Q: How can a binder grip a surface crowded with acidic side chains, where a few aromatic rings and prolines sit among groups that are comfortable in water? That is the problem on this bacterial glutaredoxin, and the binder is a nanobody.

The target sequence is: MNPSDQTHSPGADPFDDGVDVLLVTSRACHLCEQAKDVLERLSGDYPLTWREVDMASSEGSAIVRSSRARFPPMIVVAGQFYGYGRLSEKKLRKDLERLMKET

The starting nanobody is: DVQLVESGGGLVQAGGSLRLSCAASGFTFSDYYMKWGRQAPGKGREWVSGIKKDGGSTYYADSVKGRFTISRDNAKNTLYLQMNNLKPEDTALYYCARTHQGFDGKAYWGQGTQVTVSS

Predicted starting complex, target first:
Amino acid sequence: MNPSDQTHSPGADPFDDGVDVLLVTSRACHLCEQAKDVLERLSGDYPLTWREVDMASSEGSAIVRSSRARFPPMIVVAGQFYGYGRLSEKKLRKDLERLMKET
Amino acid sequence: DVQLVESGGGLVQAGGSLRLSCAASGFTFSDYYMKWGRQAPGKGREWVSGIKKDGGSTYYADSVKGRFTISRDNAKNTLYLQMNNLKPEDTALYYCARTHQGFDGKAYWGQGTQVTVSS
Repeated sequence: MNPSDQTHSPGADPFDDGVDVLLVTSRACHLCEQAKDVLERLSGDYPLTWREVDMASSEGSAIVRSSRARFPPMIVVAGQFYGYGRLSEKKLRKDLERLMKET
Repeated sequence: DVQLVESGGGLVQAGGSLRLSCAASGFTFSDYYMKWGRQAPGKGREWVSGIKKDGGSTYYADSVKGRFTISRDNAKNTLYLQMNNLKPEDTALYYCARTHQGFDGKAYWGQGTQVTVSS
């Protein structure tokens, strides 16, 4: 057993106060890198978890097909399609504040 | 490697106080929203309190508002929970936690510290 491993298995936040964000990306995508920077900054202020999937993957391509997005990244917040392209930190911060009040 | 180590739990009479600490290492503590959660035997996991990375905003479950205070010392990589006016229903294993991020989906919690409030 690794003595430094004090984590639980990967999965959902066990205390159910978090907001999950899925980012669908492609290679050589400047707006995808901008979105990652936004999400990283917001993770310091909110119980935000996020993960990245490639738009060519089975999960990513299903999201591309089901949305009307025209270019990456596609952003899914709390299981709902949120938008695509440039991720606005200001807008997402406002929306996260609203979501945290509902918990 | 990420470590969160809780301490400060114990047995206390109803109406008493305890201060929990959580020592963080293996990551940039001051970049992360941090939280306390708890789990009583035979009950579900319950979020208790959270704090923004700069300590500027704090959040509490209704069951603990006015009695518990979360704080952090980013210079010492330490998260705190001051618990006052403790009640038997506060008896639980208390965890500090960091929100996981990135592709691996890992969540980070400590081993927890036991708080037992006798009537």

A: It has to make up for the water it displaces with well-matched contacts. All the structures and binding effects here are computed predictions, not measurements. Numbering runs sequentially along each chain, without an antibody scheme, and each step makes one replacement in the running best.

Q: Would changing the binder's Tyr33 to Phe, in CDR1, make binding worse or better?

A: Neither, by prediction. Both residues form backbone hydrogen bonds with target Ser43 and Gly44 and rest against Asp45, Tyr46 and Pro47. The pose shifts, but the hydroxyl seems dispensable. The starting design remains the running best.

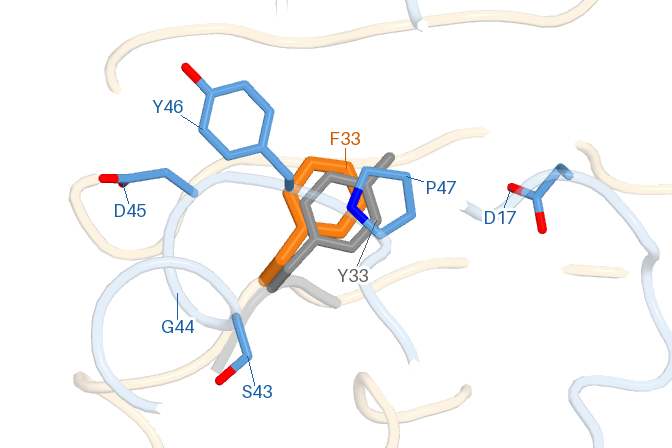
Tyr33 to Phe near target Ser43 through Pro47, with the old side chain gray, the new one orange and target residues blue. Dashes in these pictures mark polar contacts in a single prediction; the text follows the consensus of the predictions, so the two can differ.

Q: Does Thr99 to Val, in CDR3, loosen the binder's hold?

A: No, the predicted hold is about the same. Threonine lies against target Pro47, whereas the similarly sized valine only grazes Leu48 and Thr49. That suggests the proline contact counts for little at this position. Thr99 stays.

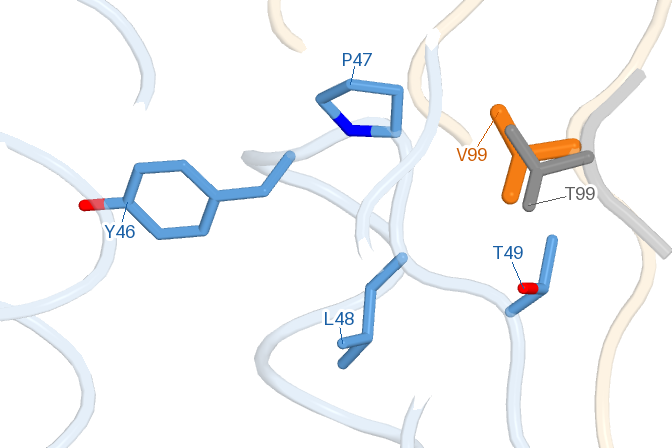
Thr99 to Val beside target Pro47, Leu48 and Thr49.

Q: What does Gln101 to Arg, also in CDR3, do to affinity?

A: Nothing meaningful in the model. Glutamine's hydrogen bond to target Glu40 goes, and arginine merely brushes Leu48 and Thr49. In the shifted pose, binder Phe103 meets target Trp50, perhaps offsetting the loss. The replacement is not kept.

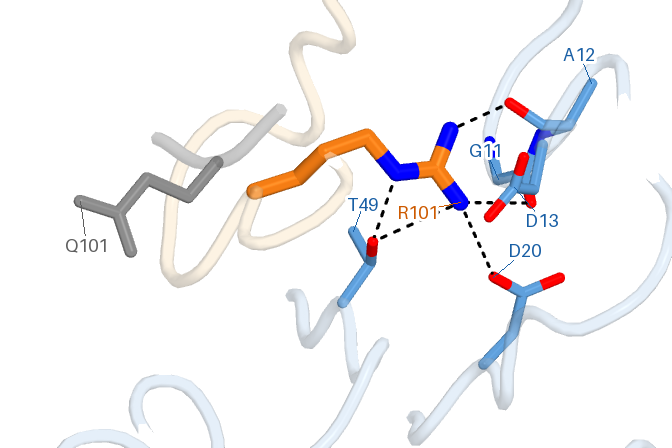
Gln101 to Arg near target Asp13, Asp20 and Thr49, with the old binder laid onto the new pose.

Q: After Phe103 to Lys in CDR3, does the nanobody bind more or less avidly?

A: More avidly, the prediction says. Phenylalanine hardly reaches target Arg51 and Glu52. Lysine forms a salt bridge with Glu52, lies against Trp50 and hydrogen-bonds through its backbone to Glu40. A flexible carbon chain with a positive tip plausibly suits an aromatic ring next to an acid.

The pose also shifts. Binder Gly102 gains backbone hydrogen bonds to Leu48 and Thr49 in a target strand, and binder Gln101 bonds to the backbone of target Ser43, although binder Tyr33 loses several contacts. This becomes the running best.

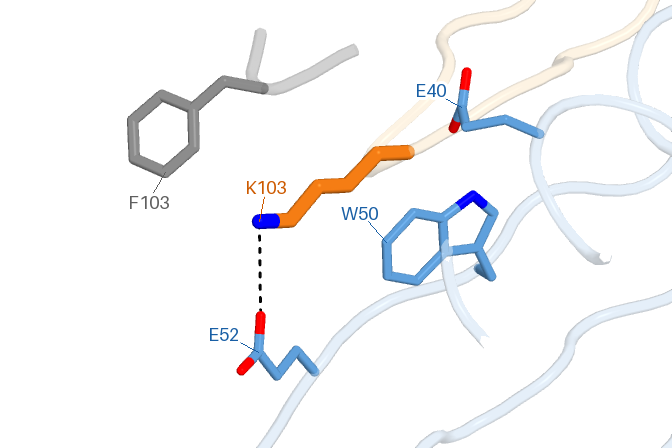
Phe103 to Lys near target Glu40, Trp50 and Glu52, with the old binder laid onto the new pose.

Q: Would Gln101 to Trp make this binder worse or better?

A: Worse, as computed. Glutamine now bonds to the backbone of target Ser43, but the tryptophan variant cannot be placed reliably, so there are no new contacts to explain the result. Gln101 stays.

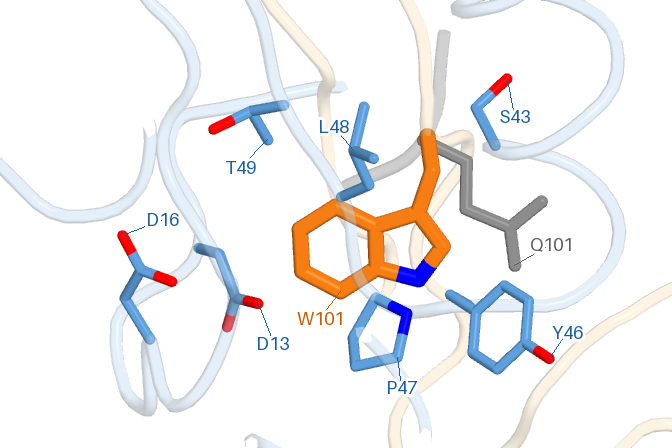
Gln101 to Trp with target Ser43 and Tyr46 through Thr49.

Q: Does Lys52 to Arg, in CDR2, weaken the hold?

A: Yes, the modelled hold is reduced. Both residues touch and hydrogen-bond to target Tyr46 and form a salt bridge with Glu97. Arginine adds contact with target Asp45 but also comes close to target Arg93, so repulsion between positive charges may be the cost. Lys52 is retained.

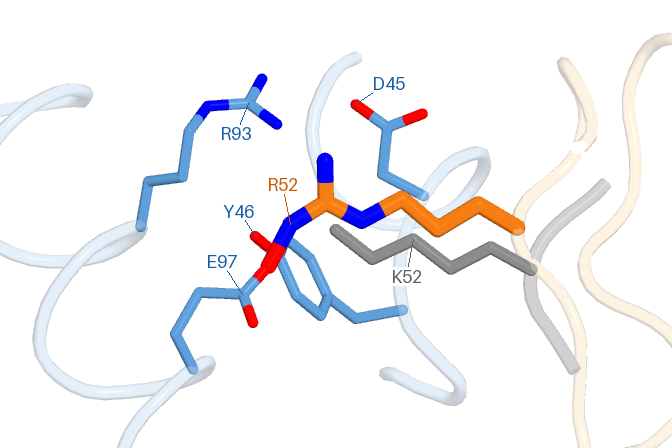
Lys52 to Arg among target Asp45, Tyr46, Arg93 and Glu97.

Q: How does Gly102 to Asn, in CDR3, affect affinity?

A: It lowers the predicted affinity. Glycine's backbone hydrogen-bonds to target Leu48, Thr49 and Trp50, while asparagine only skims Trp50. The pose shifts, and neighboring binder residues Gln101 and Lys103 lose hydrogen bonds too. Having no side chain probably lets glycine fit against the strand, and it stays.

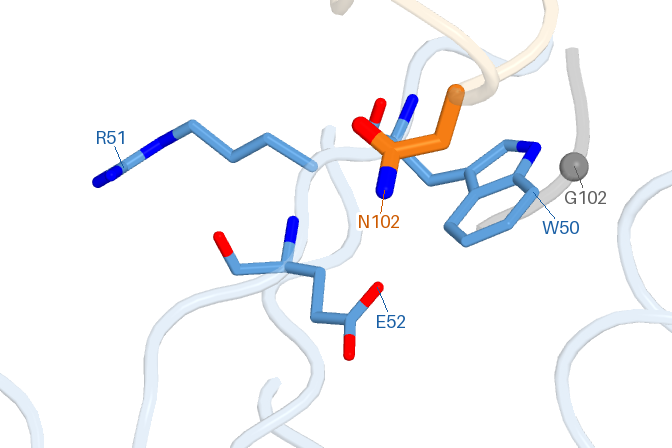
Gly102 to Asn near target Trp50, Arg51 and Glu52, with the old binder laid onto the new pose.

Q: With Lys53 to Asn in CDR2, is binding more or less avid?

A: Less avid, according to the model. Lysine rests on target Gly44 and pairs with Asp45. Asparagine offers a hydrogen bond to the Gly44 backbone, which apparently does not repay the lost salt bridge. Lys53 remains.

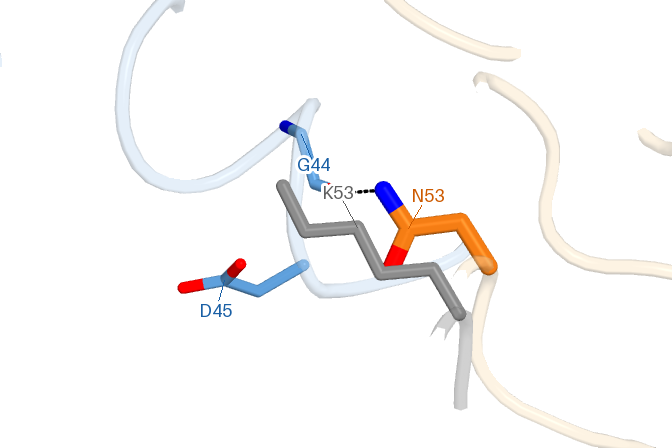
Lys53 to Asn beside target Gly44 and Asp45.

Q: Would His100 to Arg, in CDR3, leave binding worse or better?

A: Better, by prediction. Histidine contacts target Asp13 and Thr49 and hydrogen-bonds to Asp20. Arginine keeps the Thr49 contact and forms salt bridges with both Asp16 and Asp20, so its reach and dependable positive charge seem to suit this acidic cluster. As the pose shifts, target Asp13 trades its salt bridge with binder Lys35 for one with binder Arg45. Arg100 joins Lys103 in the running best.

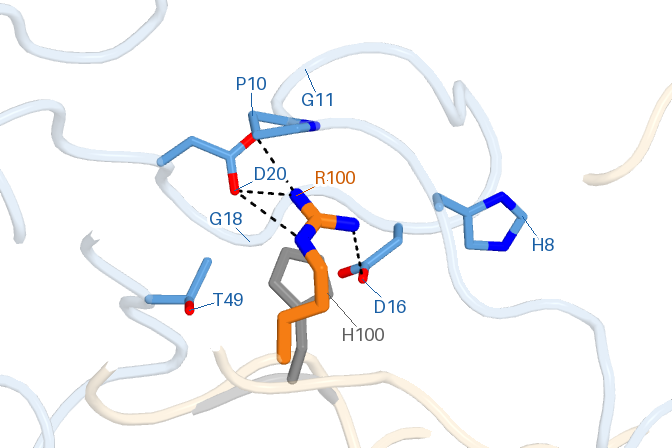
His100 to Arg with target Asp16, Asp20 and Thr49.

Q: Does Ala107 to Leu, in CDR3, reduce the binder's grip?

A: No, the computed grip is essentially unaffected. Alanine scarcely meets target Ser4, Gln6 and Thr7, while leucine reaches Phe15 and Asp16. The added contact brings no clear benefit, and Ala107 stays.

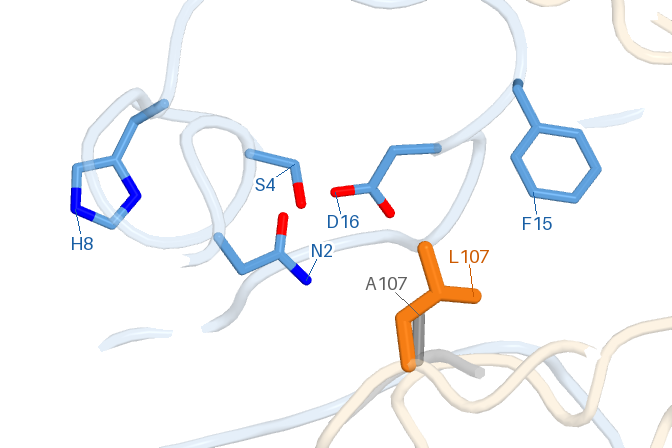
Ala107 to Leu near target Ser4, Phe15 and Asp16.

Q: What happens to affinity with Gln101 to Leu?

A: It is predicted to fall. Glutamine touches target Ser43 and hydrogen-bonds to its backbone. Leucine settles against target Pro47 instead, and its hydrocarbon side chain cannot supply that bond, which may explain the drop. The running best is unchanged.

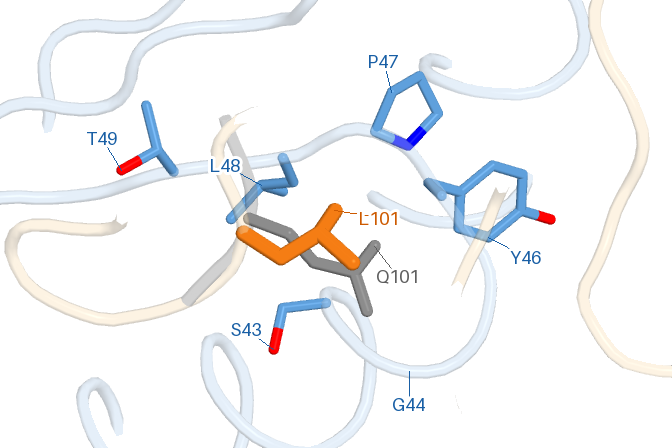
Gln101 to Leu near target Ser43 and Pro47.

Q: After Asp104 to Pro in CDR3, does the nanobody bind more or less avidly?

A: Far less avidly, in the model. Aspartate makes a backbone-to-backbone hydrogen bond with target Trp50, whereas proline finds no lasting contact. Binder Lys103 also loses its bond to target Glu40. Proline lacks an amide hydrogen and restricts the backbone, and either could disrupt pairing with the strand. Asp104 stays.

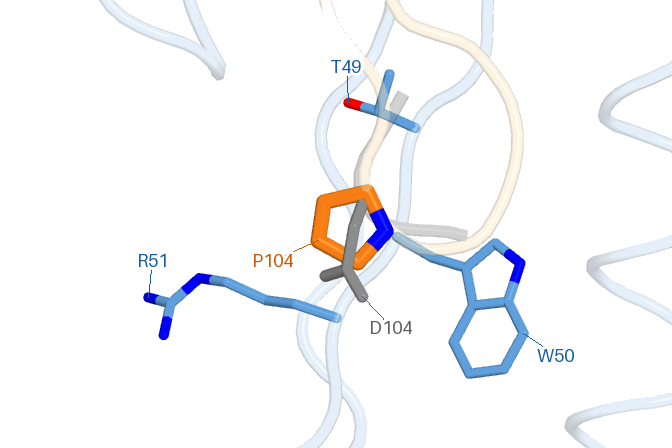
Asp104 to Pro beside target Thr49, Trp50 and Arg51.

Q: With Lys103 and Arg100 now in the binder, would Gln101 to Arg be worse or better?

A: Worse, as predicted in this setting. Arginine still touches target Ser43 but loses the hydrogen bond to its backbone. The pose shifts, and binder Gly102 loses its bond to target Thr49. The same replacement is neutral in the starting design, perhaps because glutamine has no Ser43 bond to lose there. Gln101 is kept.

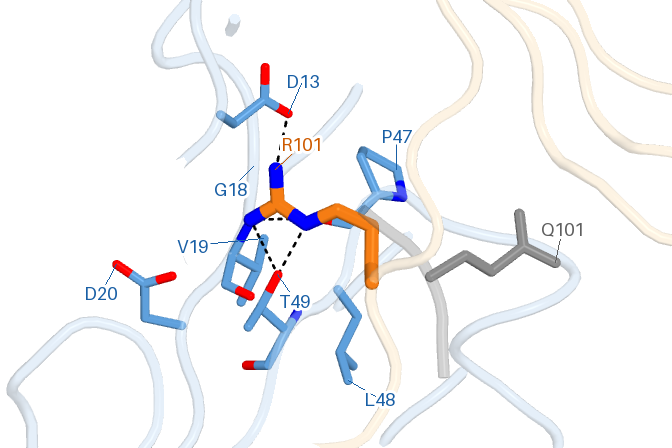
Gln101 to Arg with target Asp13, Asp20 and Pro47 through Thr49.

Q: Does Gly102 to Leu loosen the hold?

A: Yes, the expected hold is greatly reduced. No trustworthy pose emerges, so the cause is uncertain. As with asparagine, a side chain may be incompatible with glycine's close backbone pairing along target Leu48 to Trp50. Gly102 remains.

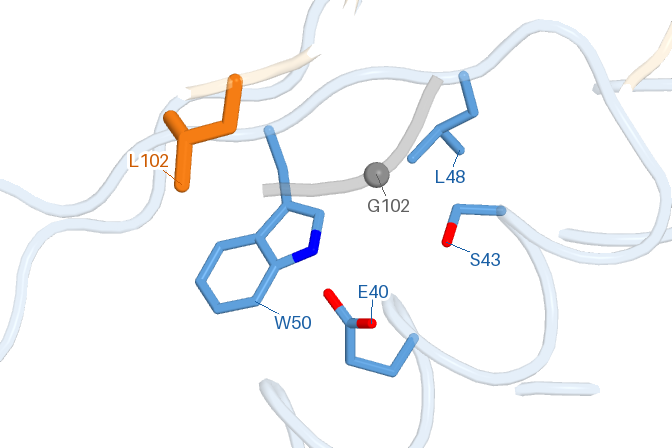
Gly102 to Leu near target Leu48 and Trp50, with the variant laid onto the earlier design's pose.

Q: What does Ala107 to Asn do to affinity?

A: It lowers the computed affinity. Alanine has only glancing contacts, and asparagine just grazes target Asp16. Elsewhere, backbone hydrogen bonds to target Thr49 pass from binder Gly102 and Gly105 to Arg100 and Gln101. Since leucine is tolerated, this rearrangement seems a likelier cause than size. Ala107 stays.

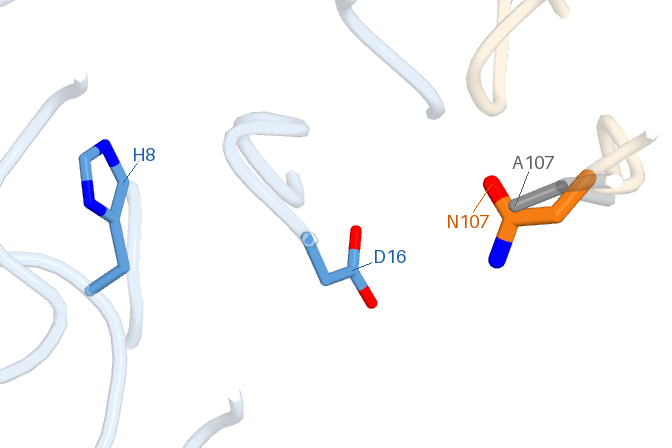
Ala107 to Asn near target His8 and Asp16.

Q: After Tyr33 to Leu, is binding more or less avid?

A: More avid, the model suggests. In the running best, tyrosine lies against target Pro47 and Met100. Leucine keeps Pro47, gives up Met100 and restores contact with Asp45 and Tyr46. A compact, branched side chain may fit this helix end better than a ring, although the neutral phenylalanine result comes from a different background. Leu33 is carried forward.

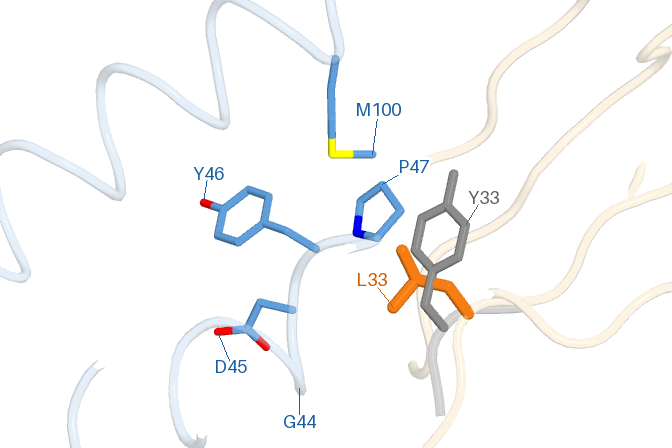
Tyr33 to Leu among target Asp45, Tyr46, Pro47 and Met100.

Q: Would Thr99 to Ala make binding worse or better?

A: Neither, by prediction. Both residues touch target Pro47. Together with the valine step, this suggests that threonine's hydroxyl and branching add little. Thr99 stays.

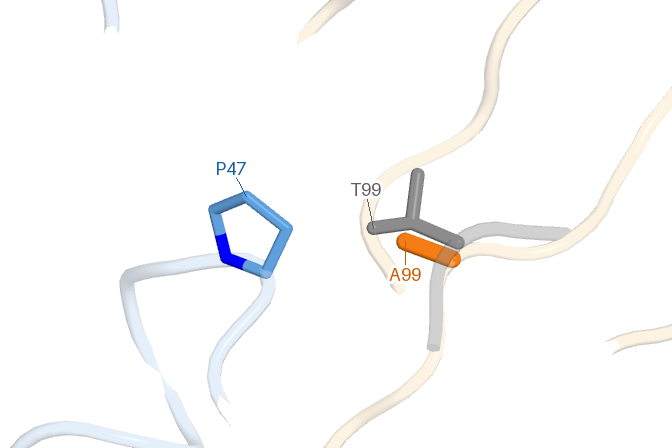
Thr99 to Ala beside target Pro47.

Q: Which design ranks highest overall?

A: The one combining Tyr33 to Leu, His100 to Arg and Phe103 to Lys. It is predicted to bind far better than the start, with moderate confidence in the modelled interface.

Its sequence is: DVQLVESGGGLVQAGGSLRLSCAASGFTFSDYLMKWGRQAPGKGREWVSGIKKDGGSTYYADSVKGRFTISRDNAKNTLYLQMNNLKPEDTALYYCARTRQGKDGKAYWGQGTQVTVSS

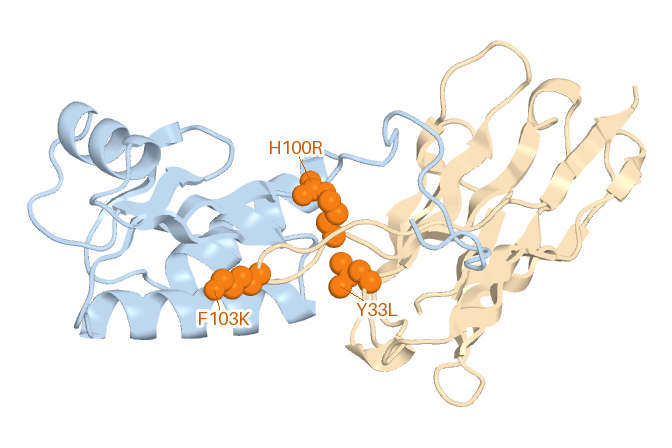
The whole final complex, with the target pale blue, the binder pale orange and the changed side chains Leu33, Arg100 and Lys103 as orange spheres.

Q: What does this target want from a binder?

A: The predictions favor a CDR3 that pairs its backbone with the target strand from Leu48 to Trp50. That means glycine at binder position 102 and a residue able to keep the backbone bond at 104, supported by glutamine at 101 reaching target Ser43.

Around that pairing, they favor positive side chains matched to particular acids: binder Arg100 with target Asp16 and Asp20, and binder lysines 103, 53 and 52 with target Glu52, Asp45 and Glu97, respectively. A compact hydrophobic residue at binder position 33 suits target Tyr46 and Pro47. Binder Lys35, Tyr95 and Ala97 surround target Phe15, though no step tests them, while position 99 accepts several small residues.

The predictions disfavor a side chain at binder position 102, proline at 104, giving up glutamine's hydrogen bond at 101, and asparagine at 53 or 107. Even on this acidic surface, they favor positive charge only where it fits: arginine offers no gain at 101, and at 52, close to target Arg93, it does worse than lysine.